Scientist: The site on this XRE-family transcriptional regulator from Allomeiothermus silvanus mixes aromatic rings, charged side chains and an exposed chain end. How does an antibody Fv satisfy them all?

The target is MYTMAASAGQIEYHFGKFLRHIREKYKFTQEDVARIIDKSTAYVSNAENGKLGADKIAAIIEAFIDHFLS

The starting Fv is VH: QVQLVQSGAEVKKPGSSVKVSCKASGGDFRLSPFIWVRQAPGQGLEWMGRIVPVPGITNYAQKFQGRVTITADKSTTTAYMELSSLRSEDTAVYYCARAYVPTPKVRLYDWGQGTLVTVSS VL: DIQMTQSPSTLSASVGDRVTITCRASQSISKYLAWYQQKPGKAPKLLIYKASNLQSGVPSRFSGSGSGTEFTLTISSLQPDDFATYYCQQLFNGINTFGQGTKLEIK

Colleague: Every structure and binding effect here is computed, not measured. Numbering is sequential along each chain; binder residues are labelled heavy or light.

Scientist: Assume the first trial introduces heavy Leu31Val. Is binding predicted to drop?

Colleague: Yes, it's predicted to drop. Leucine touches target Phe28, Asp32 and Arg35. Valine keeps Asp32 and a backbone hydrogen bond to His67, and adds Ile36, but seems too short for Phe28 and Arg35.

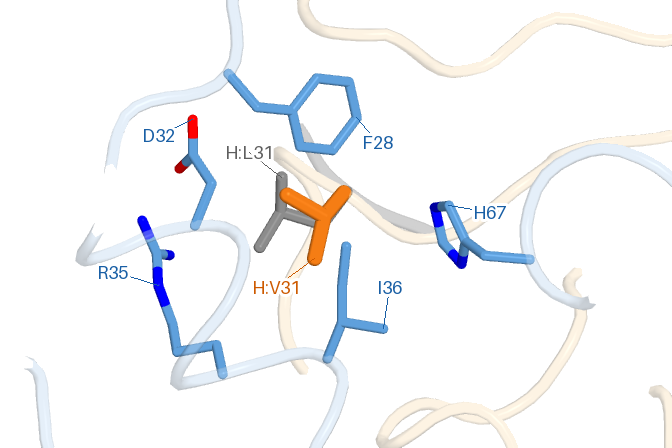
Heavy Leu31Val, old side chain gray and new orange, with target Phe28, Asp32, Arg35, Ile36 and His67 in blue. Only one of the repeated predictions is pictured each time, with dashes for its possible hydrogen bonds; the text follows the consensus of the predictions, so the two can differ.

Scientist: Does heavy Arg107Lys outperform the running best, still the starting design?

Colleague: No, it's predicted to underperform. Arginine hydrogen-bonds to target His67 and the terminal Ser70; lysine merely rests against Ser70. Charge alone apparently cannot replace arginine's branched hydrogen-bond donors.

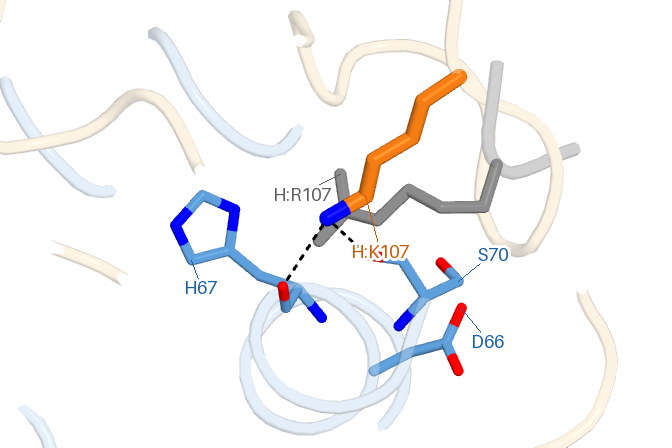
Heavy Arg107Lys with target Asp66, His67 and Ser70.

Scientist: Will heavy Val54Leu, heavy Thr103Leu and light Gly94Ala together strengthen binding?

Colleague: No, predicted binding is about as strong, so none is kept. Heavy 54 still meets target Phe28. Hydrogen bonds vanish from heavy 103 to target Ile36 and His67, and from light 94 to Leu69. Heavy Pro55 gains target Phe68, but the contacts don't explain the tie.

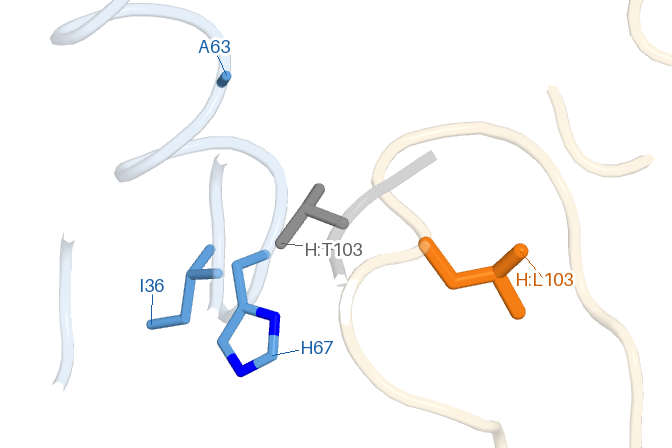
Heavy Thr103Leu with target Ile36, Ala63 and His67.

Scientist: Is heavy Tyr109Trp bad news for binding?

Colleague: Yes, very bad in the prediction, with no reliable placement on the target. Tyrosine only grazes target Ser70, so the larger ring may disturb the binder's own loops.

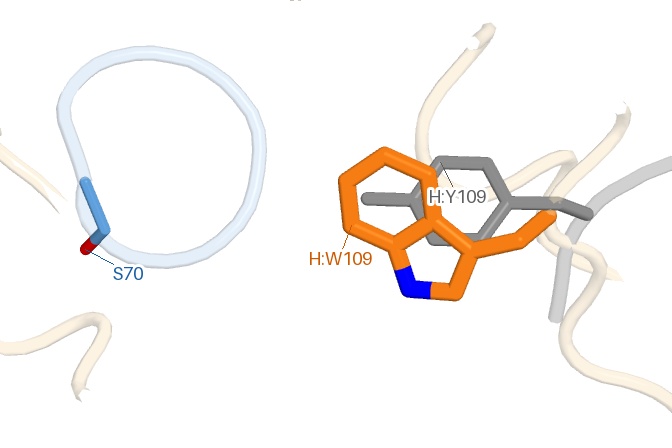
Heavy Tyr109Trp with target Ser70.

Scientist: Tell me whether light Asn96Leu leaves binding better or worse.

Colleague: Worse, as modelled. Asparagine hydrogen-bonds to target Leu69's backbone and touches Ser70. Leucine cannot donate that bond and makes no lasting contact. Heavy Thr103 and Arg107 also lose hydrogen bonds.

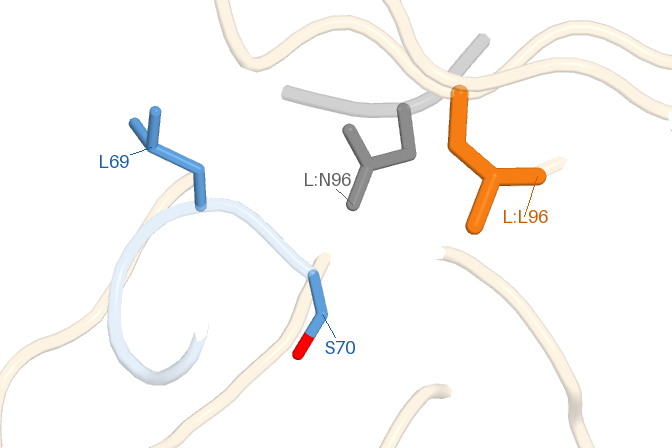
Light Asn96Leu with target Leu69 and Ser70.

Scientist: Assume heavy Pro55Asn, heavy Pro102Ala and light Asn96His go in together. Does predicted binding drop?

Colleague: No, it rises, making this the running best. Heavy 55 trades contact with target Tyr26 for a hydrogen bond to its backbone and contact with Phe28. Heavy 102 lets go of target Asp38, and light 96 moves its hydrogen bond from target Leu69 to Ser70. The binder shifts, and light Tyr32 bonds to target Asp66. No single mutation can take the credit.

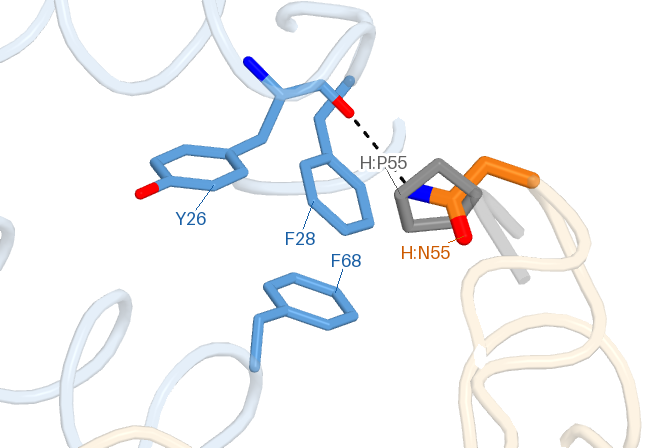
Heavy Pro55Asn with target Tyr26, Phe28 and Phe68.

Scientist: Do heavy Leu31Asn, heavy Pro33Gly and light Leu91Glu together outperform that?

Colleague: No, they're predicted to underperform badly, with no dependable complex. Heavy Leu31 lies against target Asp32, Arg35 and Phe68, heavy Pro33 against His67, and light Leu91 just brushes Ser70. Lost nonpolar surface, a looser loop or the added charge could each be responsible.

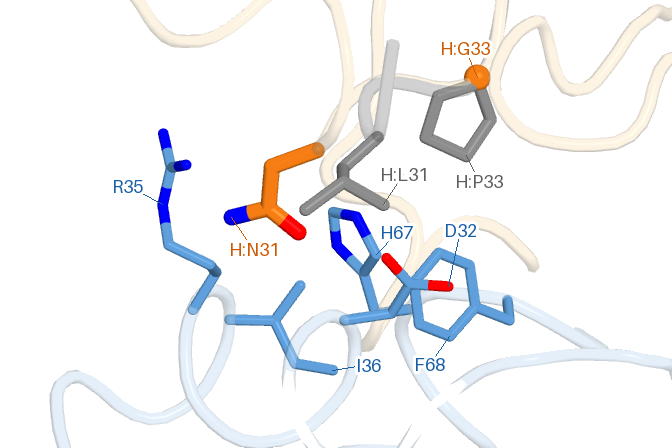
Heavy Leu31Asn and Pro33Gly, laid onto the earlier pose, with target Asp32, Arg35, Ile36, His67 and Phe68.

Scientist: Will heavy Arg30Tyr engage the target more strongly?

Colleague: No, less strongly, by prediction. Arginine forms a salt bridge with target Asp32, apparently worth its proximity to the like-charged Arg35. Neutral tyrosine finds no stable partner, and light His96 loses target Ser70.

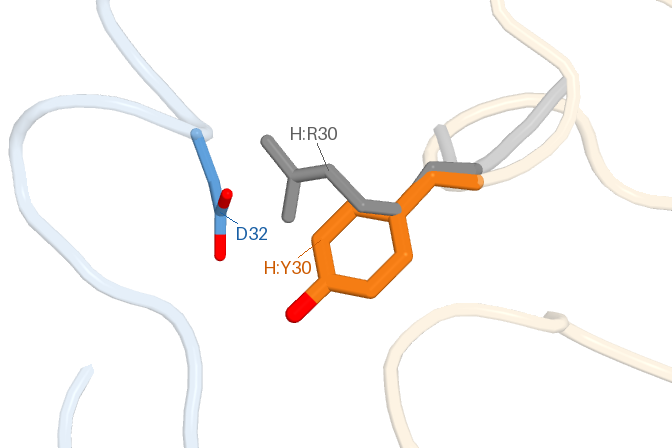
Heavy Arg30Tyr with target Asp32.

Scientist: Is combining heavy Arg50Tyr, light Tyr32Trp and light Leu91Asn bad news?

Colleague: Yes, predicted binding is far worse, with no trustworthy arrangement. The mutations replace two hydrogen-bonding residues, heavy Arg50 at target Phe68's backbone and light Tyr32 at Asp66, and make light 91 polar beside Ser70. Their effects can't be separated.

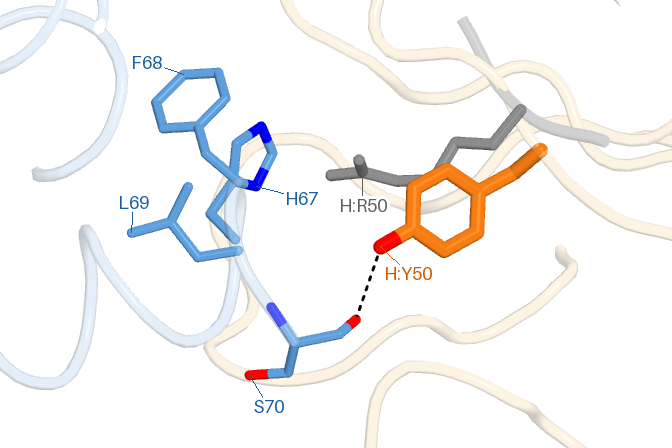
Heavy Arg50Tyr with target His67, Phe68, Leu69 and Ser70.

Scientist: Does heavy Ile57Leu leave binding better or worse?

Colleague: Better, as computed, and it joins the running best. Isoleucine touches target Tyr26; leucine touches Phe28 as well. Branching farther from the backbone probably lets it span both rings.

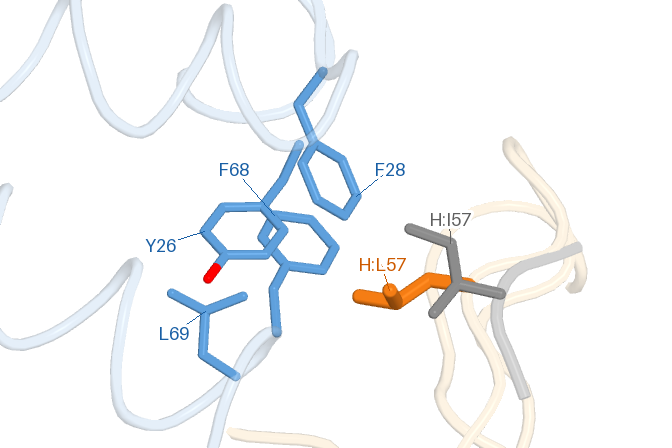
Heavy Ile57Leu with target Tyr26, Phe28, Phe68 and Leu69.

Scientist: Assume heavy Ala102Val comes next. Is binding predicted to drop?

Colleague: No, it's predicted to stay level, and alanine stays. Alanine only skims target Ile36, and valine holds no contact, so its extra carbons seem to go unused.

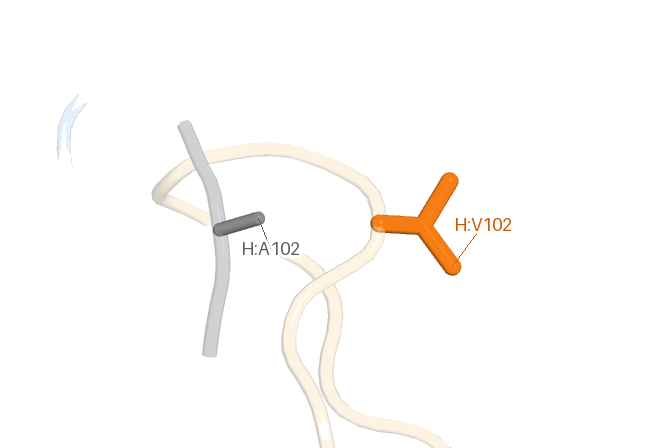
Heavy Ala102Val, with the old binder laid onto the new pose and no target residue close enough to draw.

Scientist: Does the reversion heavy Asn55Pro outperform the running best?

Colleague: No, it's predicted to fall far short. Proline still touches target Phe28 but cannot donate the hydrogen bond to Tyr26's backbone, and heavy Val52 and Val54 both lose Phe28. Asparagine appears to seat this whole loop.

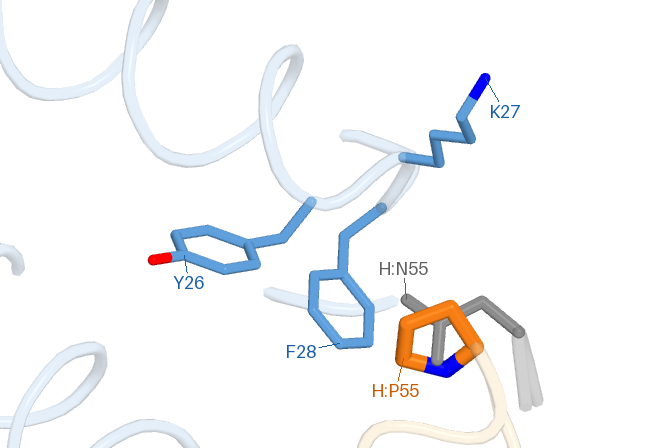
Heavy Asn55Pro with target Tyr26, Lys27 and Phe28.

Scientist: Will heavy Ala99Pro strengthen binding?

Colleague: No, modelled binding is much weaker. Neither residue keeps contact with the target. Heavy Arg107 gains a bond to target Asp66, but heavy Leu57 loses Phe28 and light Tyr32 loses Ser70. Proline's constrained backbone may reshape the binding surface.

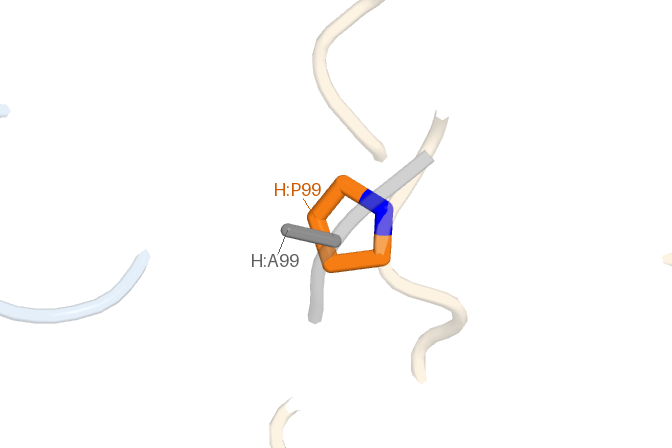
Heavy Ala99Pro, with no target residue close enough to draw.

Scientist: Is heavy Arg50Val bad news?

Colleague: Yes, predicted binding weakens. Arginine hydrogen-bonds to the backbone of target Phe68 and Leu69, while short, nonpolar valine scarcely reaches Ser70. The binder shifts, bringing heavy Pro104 against target Glu62 and Asp66, but breaking light Tyr32's bond to Asp66 and light Lys50's salt bridge with Glu62.

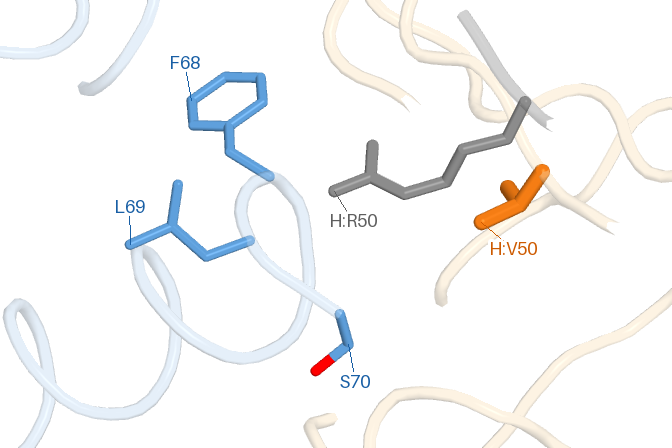
Heavy Arg50Val with target Phe68, Leu69 and Ser70.

Scientist: Tell me whether heavy Arg50Lys, heavy Val54Ile and light Asn93Pro together fare better or worse.

Colleague: Far worse, in the prediction. Yet lysine keeps both backbone bonds, isoleucine keeps target Phe28, and proline fits closer against Leu69. Heavy Arg30 loses its salt bridge with target Asp32, but the contacts don't identify the responsible mutation.

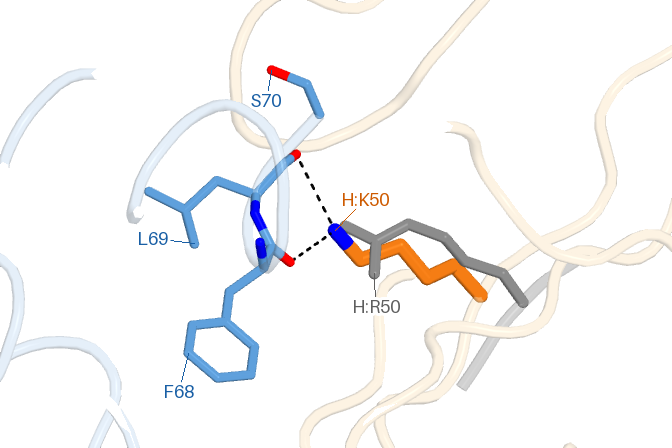
Heavy Arg50Lys with target Phe68, Leu69 and Ser70.

Scientist: Assume heavy Val101Tyr is introduced. Does predicted binding drop?

Colleague: No, it stays level, and valine remains. Valine grazes target Ile36 and His67, whereas tyrosine lies against Asp66 and His67. The extra contact brings no evident gain.

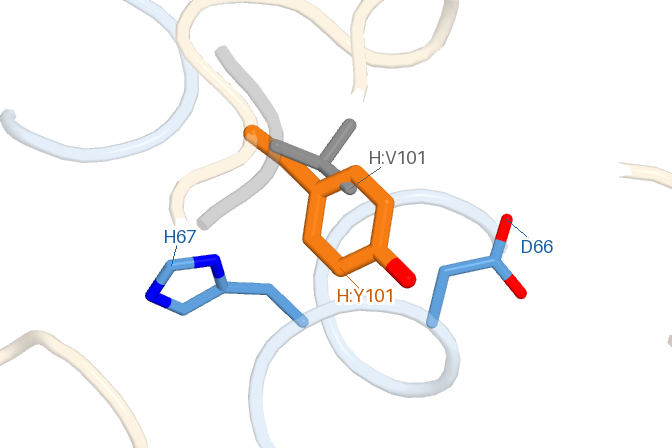
Heavy Val101Tyr with target Asp66 and His67.

Scientist: Does light Leu91Phe outperform the running best?

Colleague: Yes, it's predicted to, and it is kept. Leucine hardly reaches target Ser70, while the broader ring settles against it, plausibly filling spare room. Heavy Arg107 also gains a hydrogen bond to target Asp66's backbone.

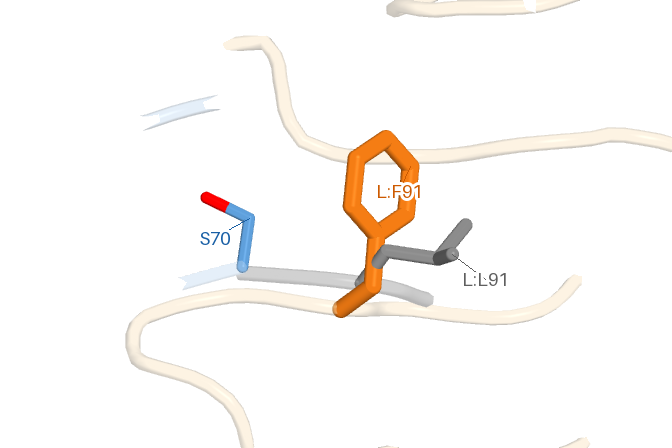
Light Leu91Phe with target Ser70.

Scientist: Will heavy Ser32Asn, Pro33Leu and Tyr100Thr together engage the target more strongly?

Colleague: No, less strongly, as modelled. Heavy 32 and 100 remain marginal to target His67, and heavy 33 loosens its contact there. Heavy Val54 gains target Asp32, but heavy Leu31 loses Asp32 and Phe68. Proline may brace that loop, though this trial doesn't isolate it.

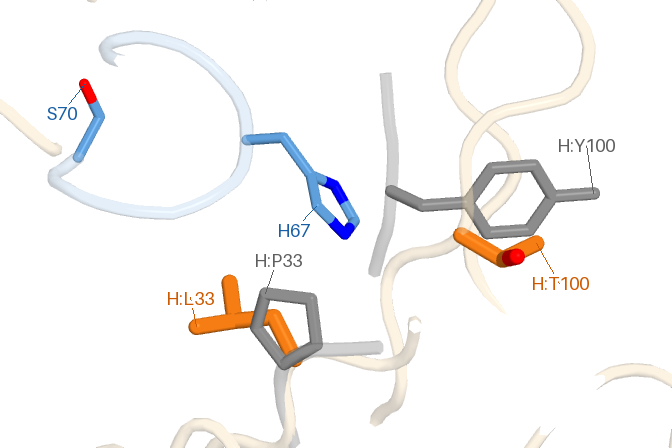
Heavy Pro33Leu and Tyr100Thr with target His67 and Ser70.

Scientist: Which design is best overall?

Colleague: The one carrying heavy Pro55Asn, Ile57Leu and Pro102Ala with light Leu91Phe and Asn96His. It is predicted to bind far better than the start, with a confidently modelled interface.

Its sequence is VH: QVQLVQSGAEVKKPGSSVKVSCKASGGDFRLSPFIWVRQAPGQGLEWMGRIVPVNGLTNYAQKFQGRVTITADKSTTTAYMELSSLRSEDTAVYYCARAYVATPKVRLYDWGQGTLVTVSS VL: DIQMTQSPSTLSASVGDRVTITCRASQSISKYLAWYQQKPGKAPKLLIYKASNLQSGVPSRFSGSGSGTEFTLTISSLQPDDFATYYCQQFFNGIHTFGQGTKLEIK

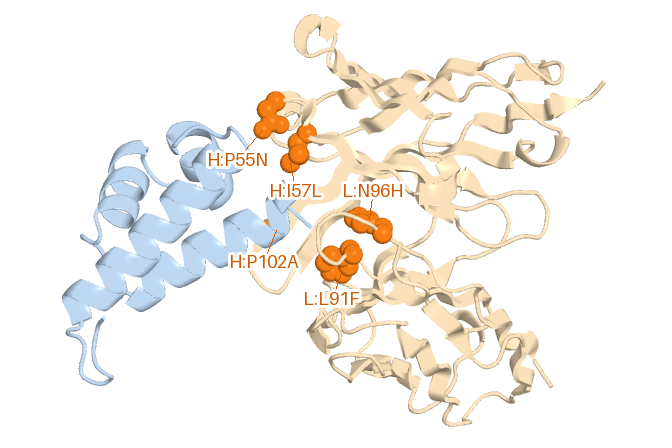
The final complex, target pale blue and binder pale orange, with side chains that differ from the start as orange spheres.

Scientist: What does this target want from a binder?

Colleague: The predictions favor nonpolar side chains around the target's Tyr26, Phe28 and Phe68 rings: leucines at heavy 31 and 57, alongside heavy Val52 and Val54. Heavy Asn55 adds hydrogen bonds to the backbone of target Tyr26 and Lys27.

Along the target's last residues, they favor arginines at heavy 50 and 107 for backbone hydrogen bonds, and phenylalanine at light 91 against Ser70. Heavy Pro33 meets target His67, and light Tyr32 bonds to Asp66. Opposite charges pair up too: heavy Asp28 with target Arg35, heavy Arg30 with Asp32, and light Lys50 with Glu62 and Asp66.

They disfavor shortening heavy 31, losing the charge at heavy 30 or 50, leucine at light 96, proline at heavy 55 or 99, and tryptophan at heavy 109. Extra bulk at heavy 101 or 102 brings no predicted benefit.